# Mutating an antibody against a nuclear transport factor 2 family protein

The target was a nuclear transport factor 2 family protein from Nocardiaceae, possibly a single domain of it. Its binding site combined a helical surface with a neighbouring strand and loops. The binder was an antibody Fv, numbered here sequentially along each chain. All structures and binding effects below were computed, not measured.

Target sequence: MTTPRELADRYVERVNAGDLEGIVALFAVDAELLNPFGHFVGSDQVRGFYEKTILTVVPRVTAAGWVEQDNRIAFELEARVDGYQAVQYAMDHLTMSADREHIGRMALYYRQLSQ

Starting design: VH: QVQLQQSGAELMKPGASVKISCKSTGYTFTSSFMEWIKQRPGHGLEWIGEINLNYKFKNYNEKFKGKATFTADTSSNTAYMQLSSLTFEDSAVYYCARRSSYKMSNDENYWGQGTSVTVSS VL: DIVMTQSPSSLSASLGGRVTITCKASQDIMPPVGWYQHRPGKGPRLLIHYGSKTAPGIPSRFSGGGSGRDYSFNISNLEPEDIATYYCLQSFMYSTFGGGTKLEIK

The predicted pose of the binder on its target:
Amino acid sequence: MTTPRELADRYVERVNAGDLEGIVALFAVDAELLNPFGHFVGSDQVRGFYEKTILTVVPRVTAAGWVEQDNRIAFELEARVDGYQAVQYAMDHLTMSADREHIGRMALYYRQLSQ
Amino acid sequence: QVQLQQSGAELMKPGASVKISCKSTGYTFTSSFMEWIKQRPGHGLEWIGEINLNYKFKNYNEKFKGKATFTADTSSNTAYMQLSSLTFEDSAVYYCARRSSYKMSNDENYWGQGTSVTVSS
Amino acid sequence: DIVMTQSPSSLSASLGGRVTITCKASQDIMPPVGWYQHRPGKGPRLLIHYGSKTAPGIPSRFSGGGSGRDYSFNISNLEPEDIATYYCLQSFMYSTFGGGTKLEIK
């Protein structure tokens, strides 16, 4: 059985690798992804979001501030793109699927900087 | 080389619906989004939204939800945008544009020739 | 939604001259902006992507820069074919064009 932390580590690794199909494979086929841009349900919609973001921008992502309980983990994310000084800050909340092997639900909360 | 050919100009009455086509040629093996852009004279360019041609994932500018509807026919590499309940403010040139969904690089960005829609009584 | 404030809305310059156009985003954006040329009777054309990278086939006299909220676009050695309207575009999940800058050359 995979722990939430092991699944989160794979997620971060595959995001950093720009591995679209590898990212999608971490999600359950009926998984939900929630963020300020929408509510994405199922593999095709999840793929659409990561295709738009990962293949358009290949970010360097670092994670920290892990809080794990039961089948869930929350963590802070910083995303950086070479040649671009702005840093995107986010908090991710990952809930495992019932099979304890995949992401069942991922909620992304972006930090909006004032000004 | 990718080329985008749009359907011809349309003269429409208020309240009608119109469907604009955008056919791409010059095949690629990658997923890509077809984007739709509106330009009214004197108003600049306005992004309407996009559809992923392979997975039919759709993403609309909130201003155009309920106004624009995207569809695609993968077998003919043709994307469509339907505009409903036309008003004078829908009179514009409408562009389709295709951008590869590949990572940030010198990816290609292609625009159709535009389709003029004129709404008049 | 992200608002892109582009200035100036119009400008006039001489052949061989230089112009600068700016865009300010209402919040920090990623990726950096794209810059487009729209000549009358033609579809828009990508000039600069990722804030500062020249698109394939675009002359080096077109350049861009900036980060965060503040972006600039420059044309040097102005030529007659540069008569156009220029737009910045932020294009992460939802795309937003700037209001446009109409360039005339005298």

Initially, the heavy chain lay along target R47 to V58, with a salt bridge from heavy-chain E50 to target K52. The light chain reached target F37, F49, V81 and Y84, among others. Each design was built on the best so far, called the working design.

## Design 1: heavy-chain Y55L, light-chain F92M and Y94G

If tested, this design would be expected to fall behind the starting one. Heavy-chain Y55 had rested against target R47, and light-chain F92 and Y94 against target F37, with Y94 also hydrogen-bonding to its backbone. The variant could not be placed reliably. Removing three aromatic rings probably cost too much contact surface, and the mutations were dropped.

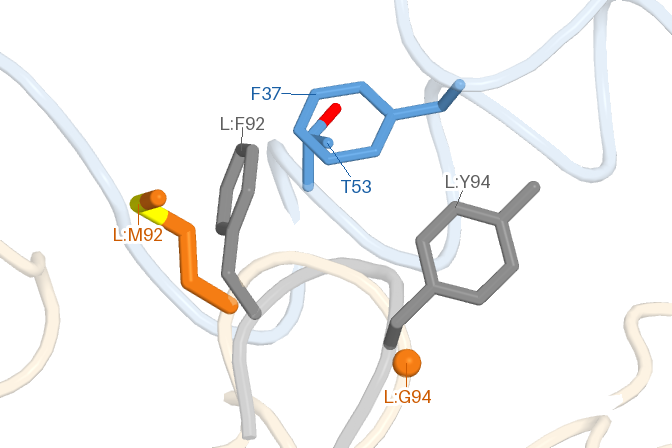
Light-chain F92M and Y94G on the earlier pose near target F37 and T53, with old side chains gray, new ones orange and target residues blue. Dashes in these pictures mark polar contacts in a single prediction; the text goes by what most predictions agree on, which may be fewer bonds.

## Design 2: heavy-chain R99Y, K103L and M104I

Benchmarked against the working design, this variant ranked lower for predicted binding and was discarded. Heavy-chain R99 had no stable contact, but K103 and M104 had formed backbone hydrogen bonds with target L55 and T56. No dependable pose emerged. Side-chain changes can disturb such bonds by reshaping a loop, which may have happened here.

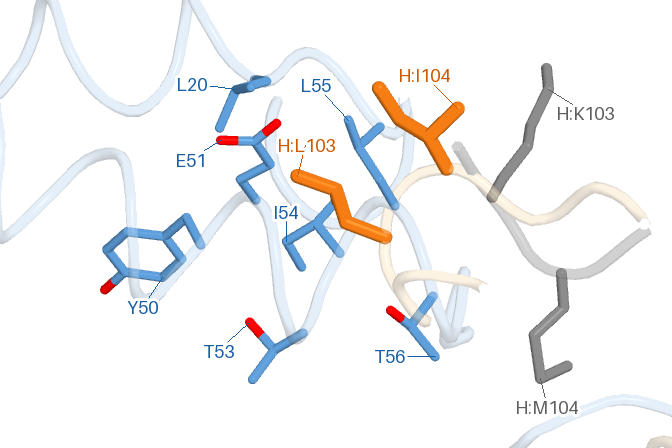
Heavy-chain K103L and M104I on the earlier pose, near target T53, I54, L55 and T56.

## Design 3: heavy-chain F57N and S101G, light-chain D28G

After these mutations, the binder was predicted to bind more loosely, so they were not kept. Heavy-chain F57 had packed against target F40 and G48, heavy-chain S101 had grazed L55 and T56, and light-chain D28 had touched L113. The new pose was uncertain. Small, polar asparagine seemed a poor substitute for a ring beside F40, though the two glycines could also have loosened their loops.

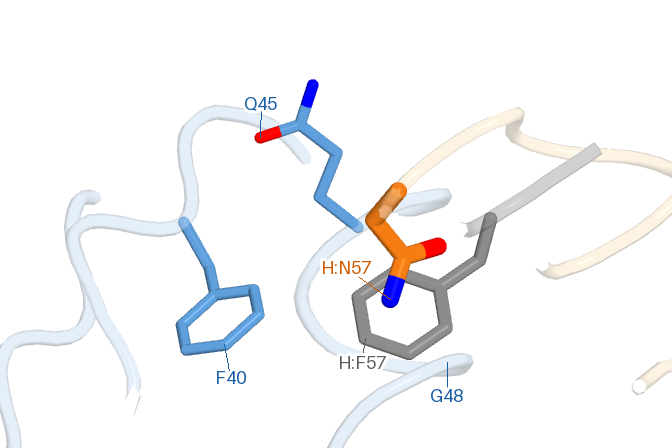
Heavy-chain F57N with target F40, Q45 and G48.

## Design 4: heavy-chain R99N

In the calculations, R99N appeared neutral for binding. Neither arginine nor asparagine held a steady contact with the target, suggesting that the positive charge contributed little. The working design retained arginine.

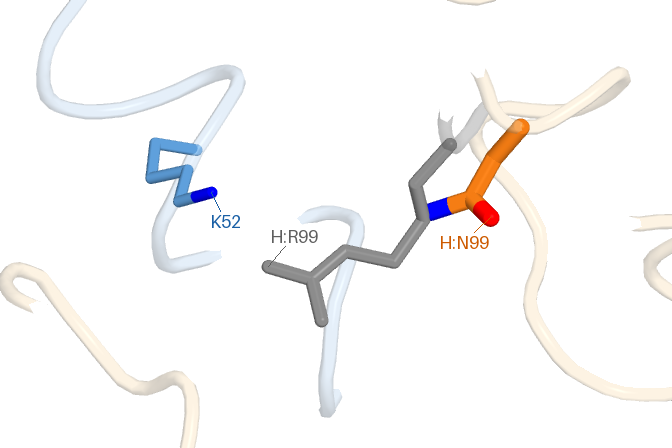
Heavy-chain R99N with target K52.

## Design 5: heavy-chain Y55V, light-chain M30L and S52N

This combination was predicted to come out ahead and became the working design. Heavy-chain V55 kept the contact with target R47 and added D44. Light-chain L30 retained target Y84 but gave up V81 and Q88, while light-chain position 52 stayed out of contact.

Elsewhere, heavy-chain Y102 gained packing and a hydrogen bond with target E51, while heavy-chain K103 lost its backbone bond to L55. A hydroxyl is a good partner for a carboxylate, so this rearrangement may have helped, but no single mutation could be credited.

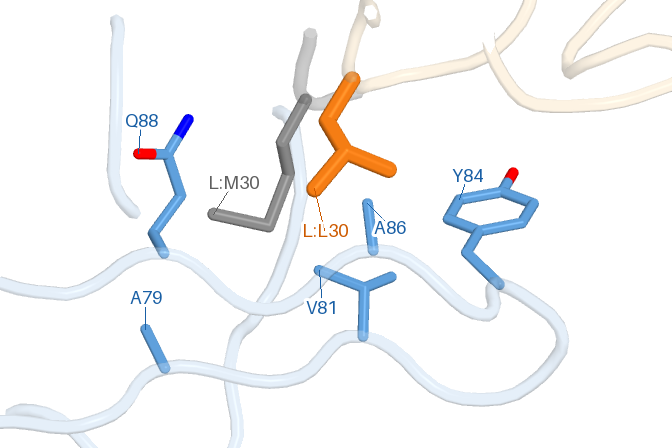
Light-chain M30L with target V81, Y84 and Q88.

## Design 6: heavy-chain T30D

Compared with the working design, T30D ranked lower for predicted binding and was set aside. Neither residue engaged the target consistently, although heavy-chain V55 lost its contact with target R47. The effect was presumably indirect, and the contacts did not reveal its cause.

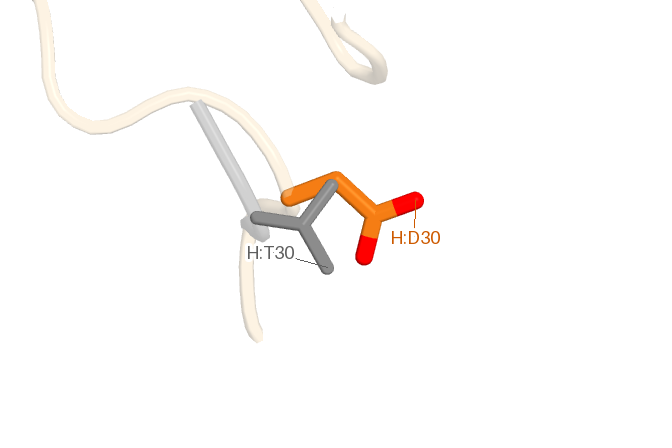
Heavy-chain T30D, with no target residue near enough to draw.

## Design 7: heavy-chain S32H, V55R and F57L

With these mutations, the binder was expected to bind far more loosely, and they were rejected. Heavy-chain S32 had hydrogen-bonded to target E51, V55 had met D44 and R47, and F57 had covered F40, Q45, G48 and F49. No trustworthy pose remained. Arginine may have been repelled by target R47, and leucine may have covered the helix less well than a flat ring.

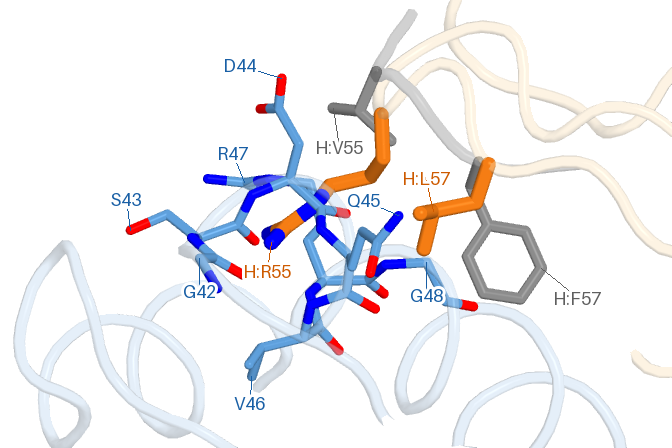
Heavy-chain F57L and V55R on the earlier pose, near target D44, Q45, R47 and G48.

## Design 8: heavy-chain F33Q and N52G, light-chain L30F

The modelling suggested that this set compromised binding, so it was not carried forward. Heavy-chain F33 had packed against target E51 and K52, whereas glutamine only brushed G48 and E51. Heavy-chain N52 and Y102 both lost their hydrogen bonds to E51. Light-chain F30 added target V57 and V81 to its Y84 contact, but this extra hydrophobic packing apparently could not offset the losses.

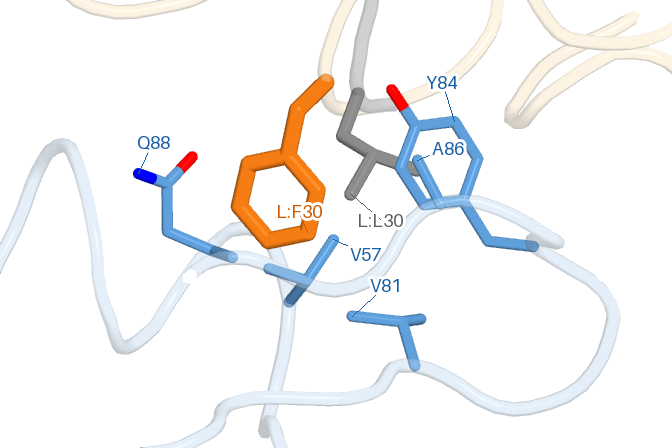
Light-chain L30F with target V57, V81 and Y84.

## Design 9: heavy-chain F33Q and Y102N, light-chain P32Y

In a test, this variant would be expected to trail the working design by a wide margin. Heavy-chain F33 and Y102 had both lain against target E51, and light-chain P32 against Y84. The variant had no convincing placement and was dropped. Shorter polar side chains probably left E51 poorly covered, while the bulky new tyrosine may have crowded the light-chain contact.

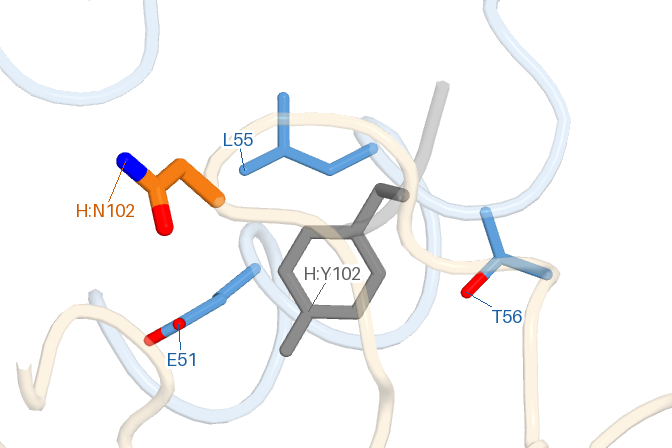
Heavy-chain Y102N on the earlier pose, with target E51, L55 and T56.

## Design 10: heavy-chain S31I, R99Y and Y102F

Set against the working design, this variant ranked lower for predicted binding and was not adopted. Heavy-chain I31 and Y99 made no lasting target contacts. Lacking tyrosine's hydroxyl, F102 lost the hydrogen bond to target E51 and moved from E51 and L55 to T56 and V57. Heavy-chain E35 gained a salt bridge to target K52, but heavy-chain V55 lost R47. The missing hydroxyl was a plausible cause, though it was never tested alone.

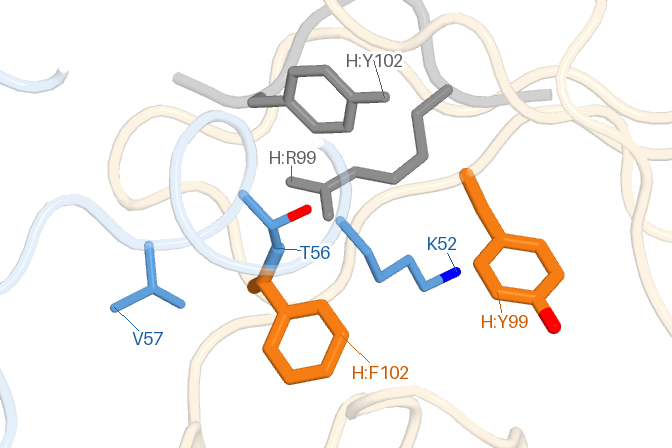
Heavy-chain Y102F and R99Y with target K52, T56 and V57, the old binder laid onto the new pose.

## Design 11: heavy-chain F57G, light-chain L30Y and F92I

After these changes, predicted binding was much weaker, and the working design stood. Heavy-chain F57 had covered the patch around target F40, light-chain L30 had touched Y84, and light-chain F92 had met F37, T53 and V57. The pose could not be resolved. Losing a ring on each chain probably weakened two hydrophobic contacts at once.

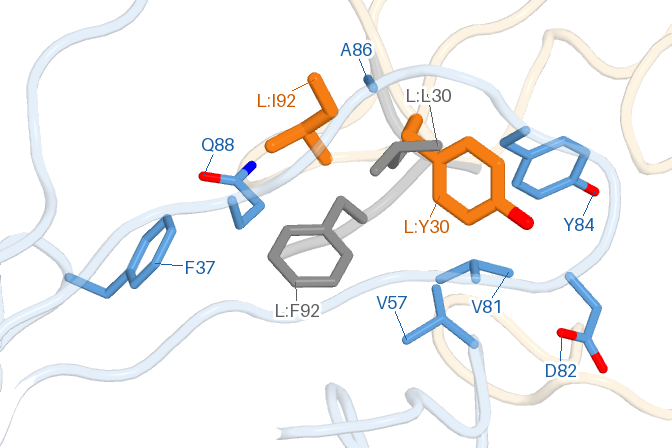
Light-chain L30Y and F92I on the earlier pose, with target F37, V57, V81 and Y84.

## Design 12: heavy-chain S32Y, light-chain L30M and Y94V

Computationally, these mutations appeared to compromise binding severely, and none was kept. Heavy-chain S32 had bonded to target E51, light-chain L30 had contacted Y84, and light-chain Y94 had contacted F37. No credible pose was found. Since methionine had been accommodated in the starting design, crowding by the new tyrosine or loss of the ring beside F37 seemed likelier explanations.

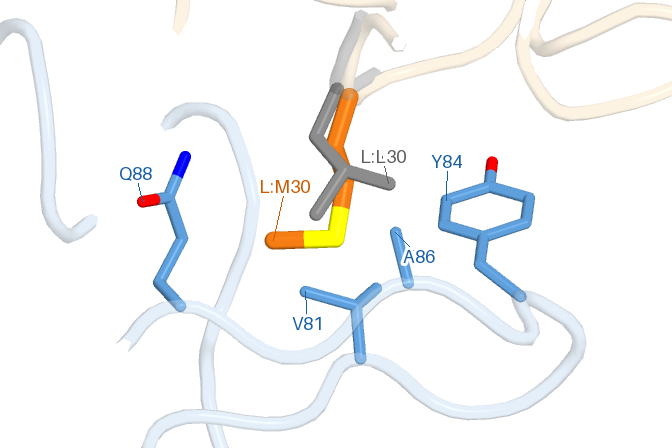
Light-chain L30M on the earlier pose, with target V81, Y84 and Q88.

## Design 13: light-chain M93F

If tested, M93F would be expected to come out far ahead, and it became the working design. Phenylalanine kept methionine's contacts with target F37, F49, K52 and T53 and also reached F40. Heavy-chain K56 gained a backbone hydrogen bond to target Q45. Made alone, this mutation could take the credit: a broad, rigid ring probably fitted among the target's phenylalanines better than a flexible chain.

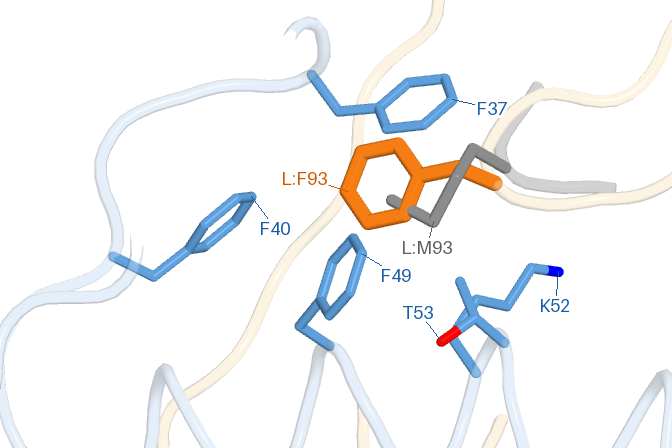
Light-chain M93F with target F37, F40, F49, K52 and T53.

## Design 14: heavy-chain F29S and V55Y, light-chain P32L

Benchmarked against the working design, this variant ranked higher for predicted binding and replaced it. The restored heavy-chain Y55 kept target D44 and R47, added G48 and hydrogen-bonded to E51. Heavy-chain position 29 remained out of contact.

The pose shifted. Light-chain position 32 moved from target Y84 to T56 and V57, which suited leucine's nonpolar side chain, while light-chain P31 moved from V57 to Y84. Heavy-chain S32 and N52 lost their bonds to E51. Because valine and tyrosine at heavy-chain 55 each arrived in an improved combination, neither was shown to be better in itself.

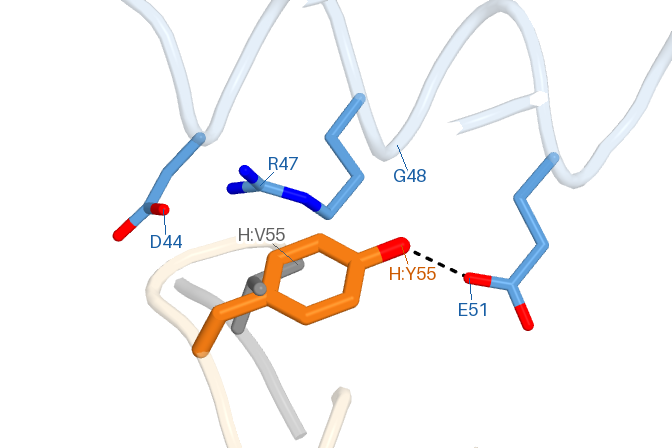
Heavy-chain V55Y with target D44, R47, G48 and E51.

## The final design

Design 14 was the best overall, with a confidently modelled interface and far better predicted binding than the start. It carried heavy-chain F29S and light-chain M30L, P32L, S52N and M93F.

Final sequence: VH: QVQLQQSGAELMKPGASVKISCKSTGYTSTSSFMEWIKQRPGHGLEWIGEINLNYKFKNYNEKFKGKATFTADTSSNTAYMQLSSLTFEDSAVYYCARRSSYKMSNDENYWGQGTSVTVSS VL: DIVMTQSPSSLSASLGGRVTITCKASQDILPLVGWYQHRPGKGPRLLIHYGNKTAPGIPSRFSGGGSGRDYSFNISNLEPEDIATYYCLQSFFYSTFGGGTKLEIK

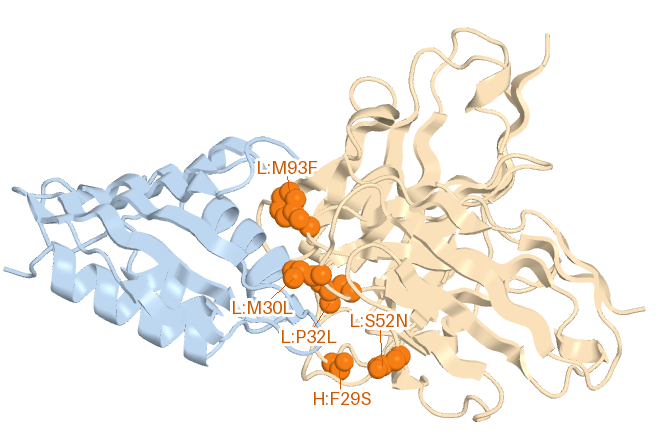
The final complex, with the target pale blue, the binder pale orange and side chains differing from the start as orange spheres.

## What this target wants from a binder

The predictions favored aromatic side chains against target F37, F40 and F49. Phenylalanine at light-chain 93 had the clearest support, flanked by light-chain F92 and Y94 and heavy-chain F57.

Along the helical surface, they favored packing combined with polar partners: heavy-chain F33 over target E51 and K52, heavy-chain Y55 and Y102 donating hydrogen bonds to E51, and heavy-chain E50 pairing with K52. Heavy-chain K103 bonded to target L55 and T56 through its backbone, so loop shape probably mattered there. Nonpolar light-chain L30, P31 and L32 covered target T56, V57, V81 and Y84.

The predictions argued against replacing the rings at heavy-chain 33, 57 and 102 or light-chain 92 and 94, and against bulky residues at heavy-chain 32, although all that evidence came from combined mutations. Aspartate at heavy-chain 30 was unfavorable on its own, even without touching the target.